User: How can an antibody grip a surface where oily side chains sit among charges of both signs? The target is a tyrosine specific protein phosphatase domain-containing protein from the grass family, Poaceae.

Target: MGISKVTGIAATALLVSSLALRQAGVRAAATAPILATSCVAYVVTVASHTAVNVPWILGKTPSGRFPLWSSVLFGPFLMLARTYAKVKRFLRKENVYDEIAQGLYLGGWPFMAKHLPPGDPSVVDCTCELPRSSFVKVDEYVCLATWDTRAPLPSQIEFAARWACEKRAQGKPVYVHCAFGKVMEEVPVSCAQF

Starting Fv: VH: QVQLVQSGAEVKKPGASVKVSCKASGYDFLLGNIQWVRQAPGQGLEWMGEINPYADEPEYTENFKDRVTMTRDTSTSTVYMELSSLRSEDTAVYYCARLPFDPEKGKLYSVWGQGTLVTVSS VL: DIQMTQSPSSLSASVGDRVTITCGASENIRNRLNWYQQKPGKAPKLLIYGASNLADGVPSRFSGSGSGTDFTLTISSLQPEDFATYYCQNHYSSPKTFGQGTKVEIK

In silico complex, binder last:
Amino acid sequence: MGISKVTGIAATALLVSSLALRQAGVRAAATAPILATSCVAYVVTVASHTAVNVPWILGKTPSGRFPLWSSVLFGPFLMLARTYAKVKRFLRKENVYDEIAQGLYLGGWPFMAKHLPPGDPSVVDCTCELPRSSFVKVDEYVCLATWDTRAPLPSQIEFAARWACEKRAQGKPVYVHCAFGKVMEEVPVSCAQF
Amino acid sequence: QVQLVQSGAEVKKPGASVKVSCKASGYDFLLGNIQWVRQAPGQGLEWMGEINPYADEPEYTENFKDRVTMTRDTSTSTVYMELSSLRSEDTAVYYCARLPFDPEKGKLYSVWGQGTLVTVSS
Amino acid sequence: DIQMTQSPSSLSASVGDRVTITCGASENIRNRLNWYQQKPGKAPKLLIYGASNLADGVPSRFSGSGSGTDFTLTISSLQPEDFATYYCQNHYSSPKTFGQGTKVEIK
């Protein structure tokens, strides 16, 4: 199920719940947070739709951080995204990463230091909703902000491939990740000969 | 062809600041880290730090951490290194450098700026 | 911080000699060590990366070996243009410290 559909269903459920509570006599002050959350969820629904595709609306910086305005506005969504990624990792029991070529790893969001491949890898982050973890050094990191289950733009892929080739030539392992680990295996990454 | 061109020599008094520029050309500026290395007269190379121009965040050696600021301007493809609270021991040639990859030969090479002499004297 | 220690600090050699310079790291840096050559008044030049890979445009008489903490740069037959100062650099993690340098002089 696409993220646009999931968030749209959640937003509609929240809207209906808010209206039902108002009709049952619950005060506007008590229902306003529910309505606000519904509105934000609709924004995420529209931004994640294939026709719109605006992953940068979440405000994730090139360094992988979420500024205060984004953390406040999208906080419920961002917290749920982190929680869902952790729960899904725990429940599915899949390897965090796999080596798909010499020194090139593909996997999911590393939220613990042990989730990184060995050798102090350079990281390509293909998420728009998950932060760069503190153990991932910013000087070895690029972010291709991408909605989950979507491919990065072709220009982003070309940039990341060239960046990765330089890092691989320097002897650094390269770790390309999405939220859950499987979708990025289908995205072509072109690297010059090592 | 990949080039790094630095700003000219500077003479400063103790306590002042200096800002050295390093203009990159011949490649996609965001691709690779640019490191800063200094060399005092008659001395060895000292790594000061590096900047990831994509993320616009630097890393510094501990002893420069409080005095150095590295920034970049993507519109001019230029990185800057600013060193504050200058002392006489900061007199050195300051270099910017990166290690590009030649995909046709499958090898790295180095590109260094020409060096910027900063003289700190009273 | 990872400390890089070169030996010797200087050496004298004749053209045609085999020259060996060593570099020790205070921690395991795997194979992520670079070697540089610097001539007076010039910027350094990359010779070897990843402990043993020749950089583009570097003559085959240069070679590097080692891993972990002990590394060696070898010049199999010293040429007149090889009289310079040589530096190793940790390229494993920040800070990417340099060794103190080894000056190779003509005997």

Reply: It has to cover the nonpolar groups while leaving the charges with partners or access to water. Here a target helix presents Phe159 and Trp163 alongside Arg162 and Glu166, and a nearby stretch carries the acidic Asp139 and Glu140. All structures and binding effects discussed here come from computation, not measurement. Numbering is sequential along each chain, with HC for the heavy chain and LC for the light. Each variant is compared with the current lead, initially the starting Fv.

User: What does HC L108N do in CDR-H3?

Reply: Predicted binding is weaker. HC Leu108 lies against target Ala169 and Gln170, whereas asparagine keeps only the alanine contact. A new hydrogen bond from the HC Leu99 backbone to Gln170 does not make up the difference, which suggests that nonpolar coverage of this part of the helix matters.

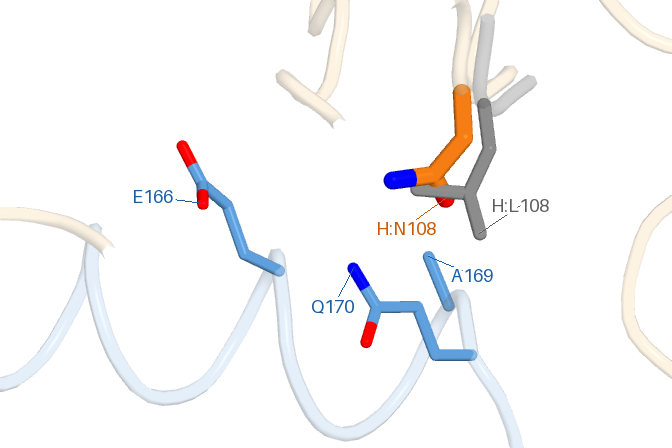
HC L108N is shown near target Glu166, Ala169 and Gln170, with the old side chain gray, the new one orange and target residues blue. The close-ups each come from a single predicted structure, whose polar contacts are dashed; the text follows the consensus of the predictions, so the two can differ.

User: And HC P100N, in the same loop?

Reply: The modelled interface is about as good as before. Proline and asparagine both only graze target Glu166. Salt bridges appear from LC Arg30 to target Asp120 and from LC Lys96 to target Asp139, but bring no net gain.

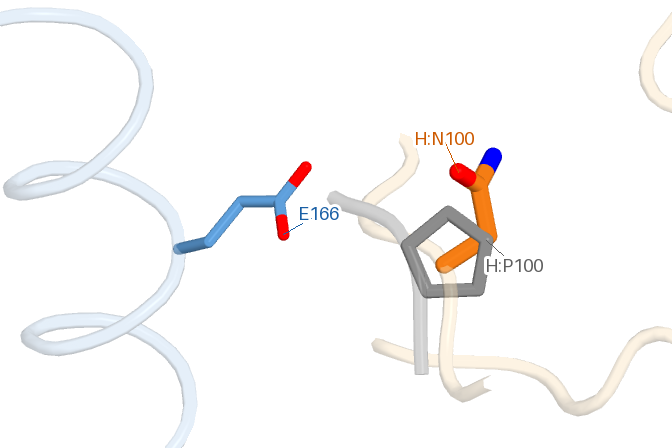
HC P100N is shown with target Glu166.

User: How does HC L31Q fare in CDR-H1?

Reply: It is computed to be neutral. HC Leu31 rests against target Phe159, Arg162 and Trp163. Glutamine loses the tryptophan contact but keeps the other two and hydrogen-bonds to the Phe159 backbone, a trade that may roughly balance.

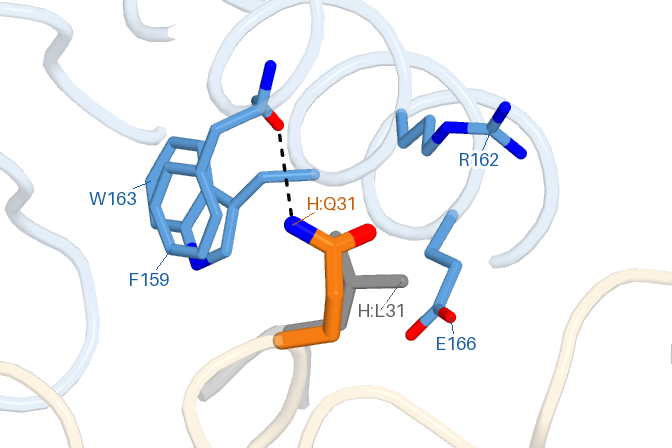
HC L31Q is shown beside target Phe159, Arg162, Trp163 and Glu166.

User: What about HC N52D in CDR-H2?

Reply: Predicted binding hardly changes. HC Asn52 hydrogen-bonds to the backbone of target Val138 and Tyr141, while aspartate merely brushes Val138 and Asp139. HC Glu57 also loses its hydrogen bond to target Ser63. A new salt bridge between LC Arg30 and target Asp120 may compensate, but the asparagine's bonds seem dispensable in this setting.

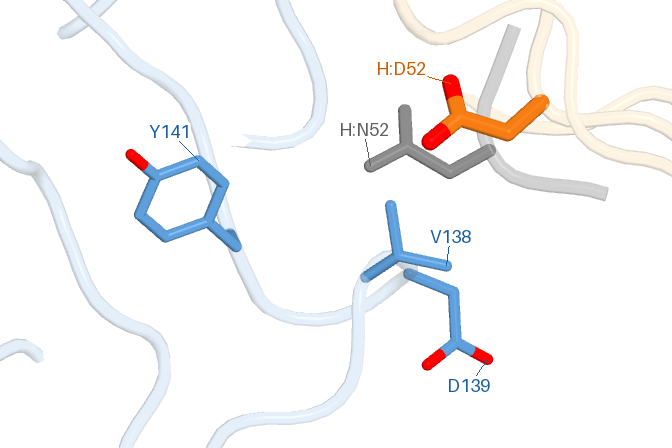
HC N52D is shown with target Val138, Asp139 and Tyr141.

User: What happens with LC R32F in CDR-L1?

Reply: The complex is predicted to be about equally stable. LC Arg32 hydrogen-bonds to the backbone of target Gly119, but its positive charge sits near target Lys172. Phenylalanine gives up both the bond and the likely repulsion while still touching Gly171 and Lys172, so the effects may cancel.

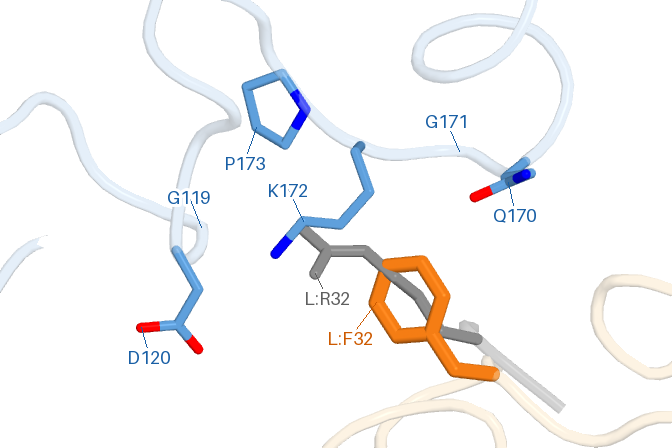
LC R32F is shown among target Gly119, Asp120, Gln170, Gly171, Lys172 and Pro173.

User: Back in CDR-H3, what does HC S110A do?

Reply: The modelled interface improves, and this variant becomes the current lead. Neither serine nor alanine makes a persistent contact with the target, though LC His91 now meets target Gln170. That contact also appears with the neutral HC L31Q, so it is not a sufficient explanation. Removing the hydroxyl might change how the loop settles.

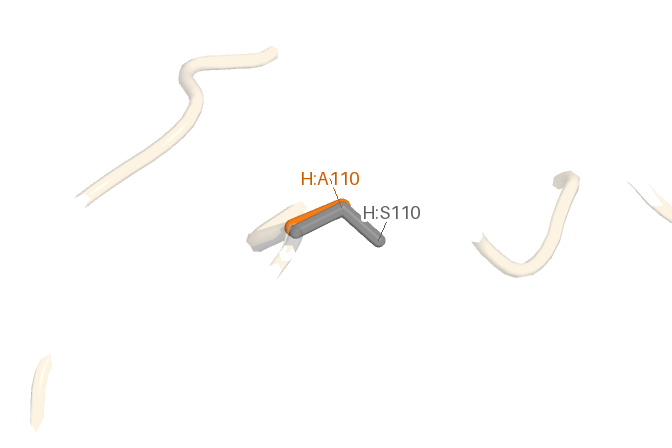
HC S110A is shown with no target residue near enough to draw.

User: And HC P58A in CDR-H2?

Reply: It is predicted to stabilize the complex, and joins HC S110A in the current lead. Neither the old nor the new residue holds a contact with the target, but nearby interactions shift. HC Asn33 switches from the backbone of target Asp139 to its side chain, which HC Asn52 also engages while releasing the Tyr141 backbone. HC Glu50 no longer sits close to the similarly charged target Glu140. Removing proline's ring plausibly lets the loop adjust to this acidic stretch.

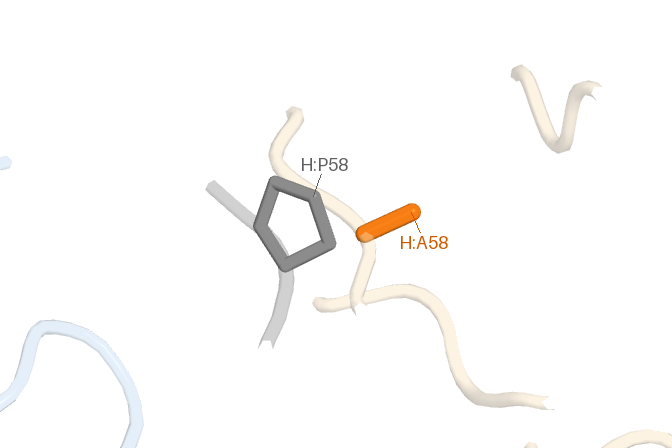
HC P58A is shown without target residues, as none is close enough.

User: What is the effect of HC R98T in CDR-H3?

Reply: This mutation is computed to be unfavorable. HC Arg98 forms a salt bridge with target Glu166, and the short, uncharged threonine makes no lasting contact. HC Asp28 gains a bridge to target Arg162 and HC Glu57 a hydrogen bond to target Ser63, yet the variant still falls behind. Pairing Glu166 with a long, positive side chain therefore looks valuable.

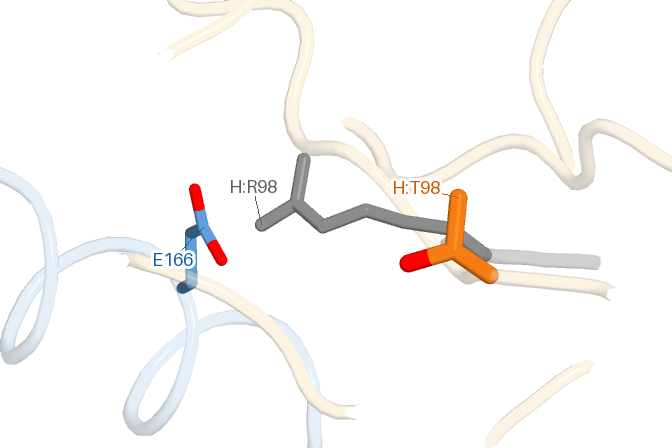
HC R98T is shown with target Glu166.

User: How about its neighbor, with HC L99D?

Reply: The modelled interface deteriorates. HC Leu99 only skims target Glu166, and aspartate only skims Gln170, so direct contacts explain little. Elsewhere, despite some new polar contacts, HC Asn33 and Asn52 lose their hydrogen bonds to target Asp139, and HC Asp28 leaves Phe159 for Arg162. Leucine may support the loop arrangement, and another negative charge may be unwelcome near Glu166.

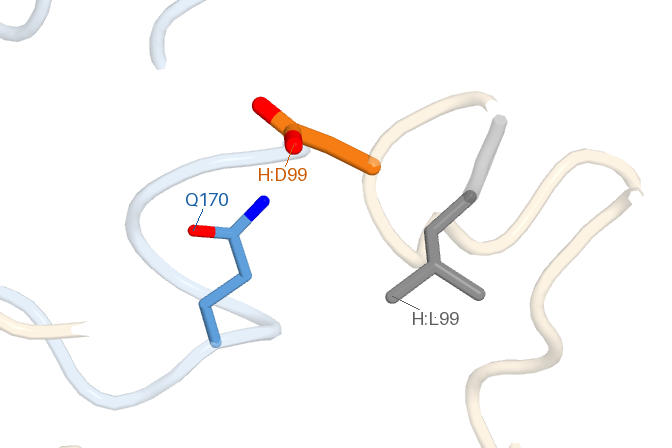
HC L99D is shown with target Gln170.

User: What does LC Y92F do in CDR-L3?

Reply: Predicted binding stays about level. In the current lead, LC Tyr92 has only a glancing contact with target Asp120, and phenylalanine has no consistent contact. The hydroxyl apparently contributes little.

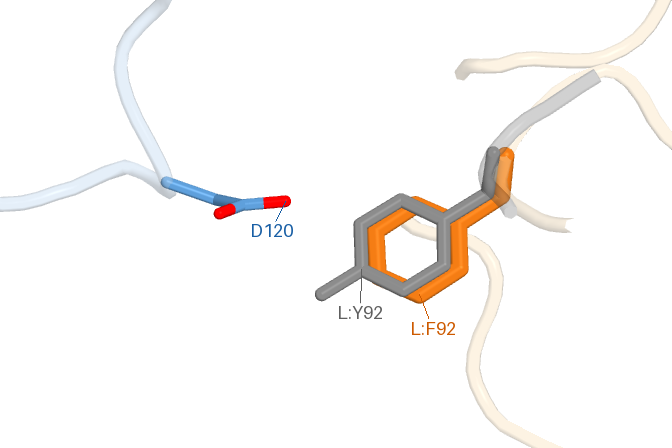
LC Y92F is shown with target Asp120.

User: And HC Y54V in CDR-H2?

Reply: Predicted binding is stronger, and the mutation is carried into the current lead. HC Tyr54 touches target Pro62, Val142 and Phe159 and hydrogen-bonds to the Cys143 backbone. Valine retains only the nonpolar contacts with Val142 and Phe159. Meanwhile, HC Asp28 trades its Phe159 contact for a salt bridge with target Arg162. Around target Asp139, HC Asn33 returns to the backbone, HC Asn52 lets go and HC Glu50 makes contact. A compact hydrophobic side chain may let the surfaces seat better, even though it touches less of the target.

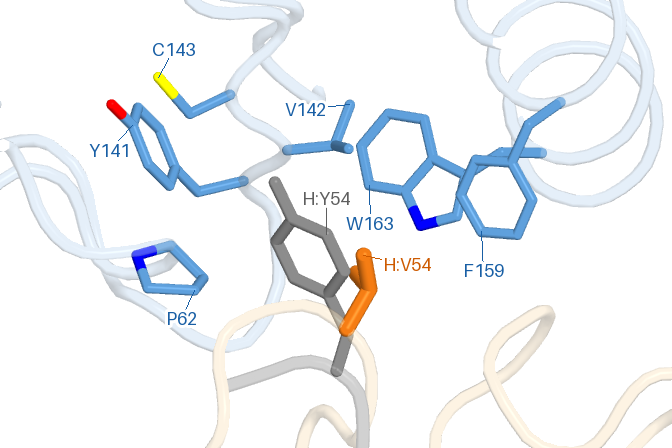
HC Y54V is shown among target Pro62, Tyr141, Val142, Cys143, Phe159 and Trp163.

User: Returning to HC position 31, what about L31N?

Reply: It is predicted to destabilize the complex greatly. Asparagine keeps leucine's contacts with target Phe159 and Arg162, but replaces packing against Trp163 with a hydrogen bond to its backbone. HC Val54 also loses target Val142, and HC Glu59 loses its hold on target Val138. Glutamine gives up the same tryptophan packing without penalty, so that loss alone is not the explanation. The shorter asparagine may fill the space poorly, although the two mutations are made on different leads.

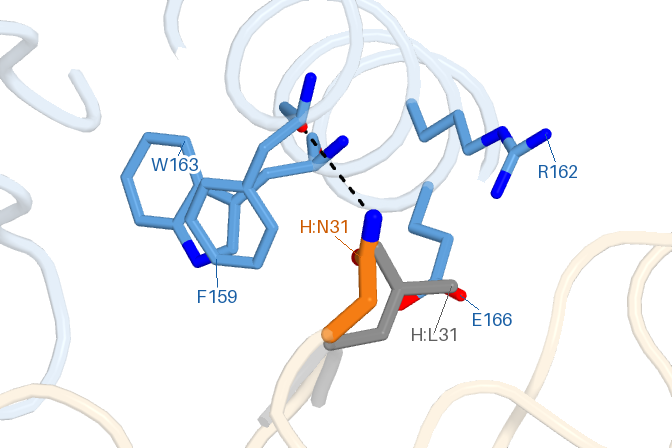
HC L31N is shown beside target Phe159, Arg162, Trp163 and Glu166.

User: How does HC A55L fare in CDR-H2?

Reply: Predicted binding is much weaker. HC Ala55 touches just target Ser63, while leucine also reaches Pro62, Val138 and Tyr141. However, HC Glu57 loses its packing against Ser63 and its salt bridge to target Arg132, and the bridge from HC Asp28 to target Arg162 disappears. The extra bulk probably pushes other contacts out of place.

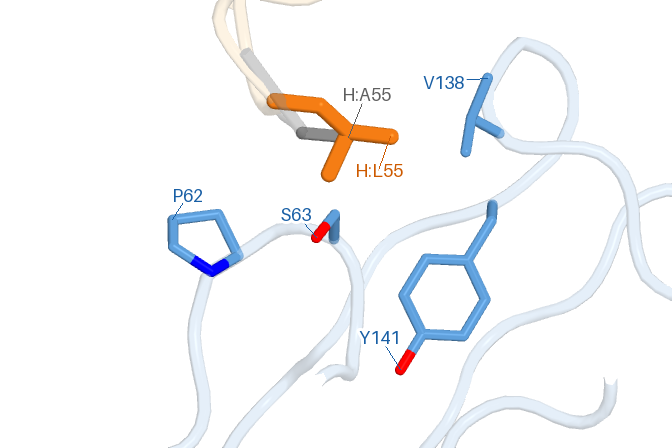
HC A55L is shown with target Pro62, Ser63, Val138 and Tyr141.

User: What happens with HC L108F?

Reply: The computed effect is negligible. Like leucine, phenylalanine covers target Ala169 and Gln170, though HC Glu50 loses contact with target Asp139. The position seems to accept a larger nonpolar group without rewarding it.

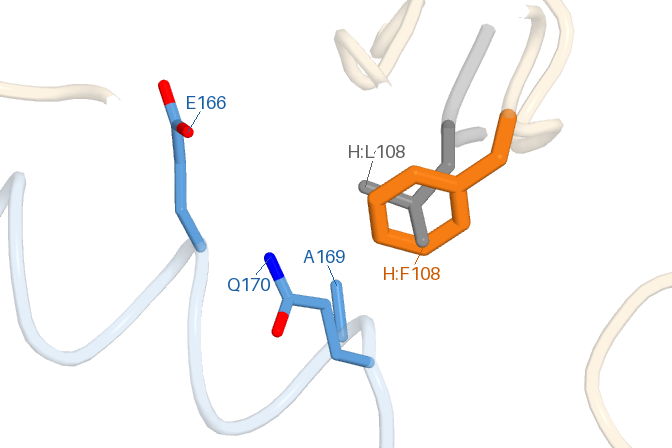
HC L108F is shown near target Glu166, Ala169 and Gln170.

User: And HC N52Q?

Reply: This is computed to be unfavorable. Glutamine preserves asparagine's hydrogen bonds to the backbone of target Val138 and Tyr141, but HC Asn33 and Glu50 lose contacts with target Asp139. The bridge from HC Asp28 to target Arg162 also breaks, while LC Arg30 gains one to target Asp120. Since aspartate is tolerated on the starting Fv without those backbone bonds, length may matter more here than hydrogen bonding.

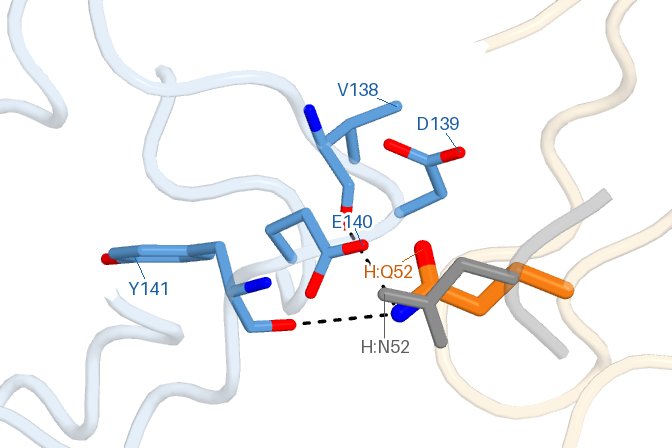
HC N52Q is shown with target Val138, Asp139, Glu140 and Tyr141.

User: What does HC L108R do?

Reply: The modelled interface deteriorates sharply. Arginine still touches target Gln170, but exchanges leucine's packing against Ala169 for a hydrogen bond to its backbone. HC Phe101 loses contact with target Glu166, as does HC Glu50 with target Asp139. Taken with the asparagine and phenylalanine variants, this suggests that the position needs a nonpolar side chain spanning both Ala169 and Gln170.

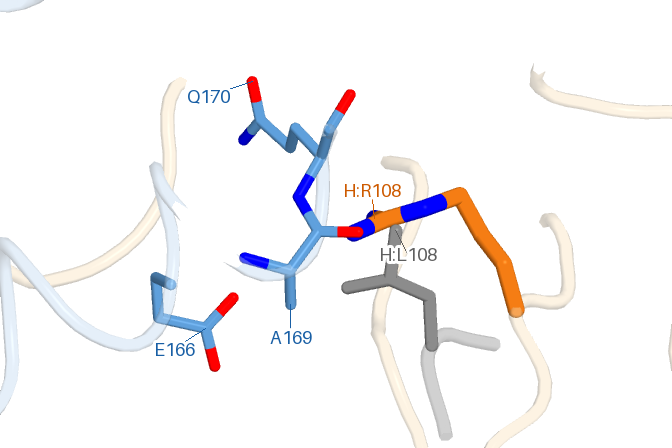
HC L108R is shown near target Glu166, Ala169 and Gln170.

User: Which design comes out best overall?

Reply: The one combining HC S110A, P58A and Y54V. Its predicted binding is much stronger than that of the starting Fv, and its interface is modelled with confidence.

Final Fv: VH: QVQLVQSGAEVKKPGASVKVSCKASGYDFLLGNIQWVRQAPGQGLEWMGEINPVADEAEYTENFKDRVTMTRDTSTSTVYMELSSLRSEDTAVYYCARLPFDPEKGKLYAVWGQGTLVTVSS VL: DIQMTQSPSSLSASVGDRVTITCGASENIRNRLNWYQQKPGKAPKLLIYGASNLADGVPSRFSGSGSGTDFTLTISSLQPEDFATYYCQNHYSSPKTFGQGTKVEIK

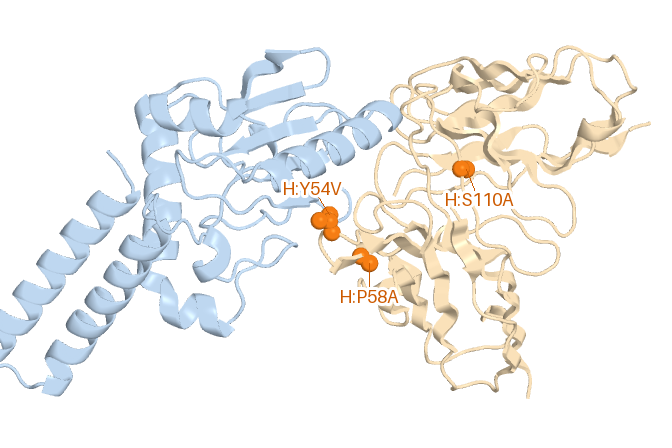
The final complex is shown with the target pale blue, the binder pale orange and the side chains that differ from the start as orange spheres.

User: So what does this target want from a binder?

Reply: The predictions favor nonpolar coverage of the target helix, supported by paired charges. That means compact valine at HC 54 against target Val142 and Phe159, leucine at HC 31 beside Phe159 and Trp163, and leucine or phenylalanine at HC 108 over Ala169 and Gln170. Glutamine at HC 31 is tolerated in the starting Fv. HC Arg98 is favored as the partner of target Glu166. The final model also pairs HC Asp28 with target Arg162, HC Glu57 with target Arg65 and Arg132, and LC Lys96 with target Glu140, though no mutation tests these directly.

CDR-H2 does best with short side chains, such as asparagine at HC 52 and alanine at HC 55. Alanine is also favored at HC 58 and 110, presumably through indirect effects. The predictions argue against added bulk at HC 52 or 55, asparagine at HC 31, aspartate at HC 99, and polar or charged residues at HC 108. An extra hydrogen bond or a wider footprint is not expected to help if it displaces the contacts around it.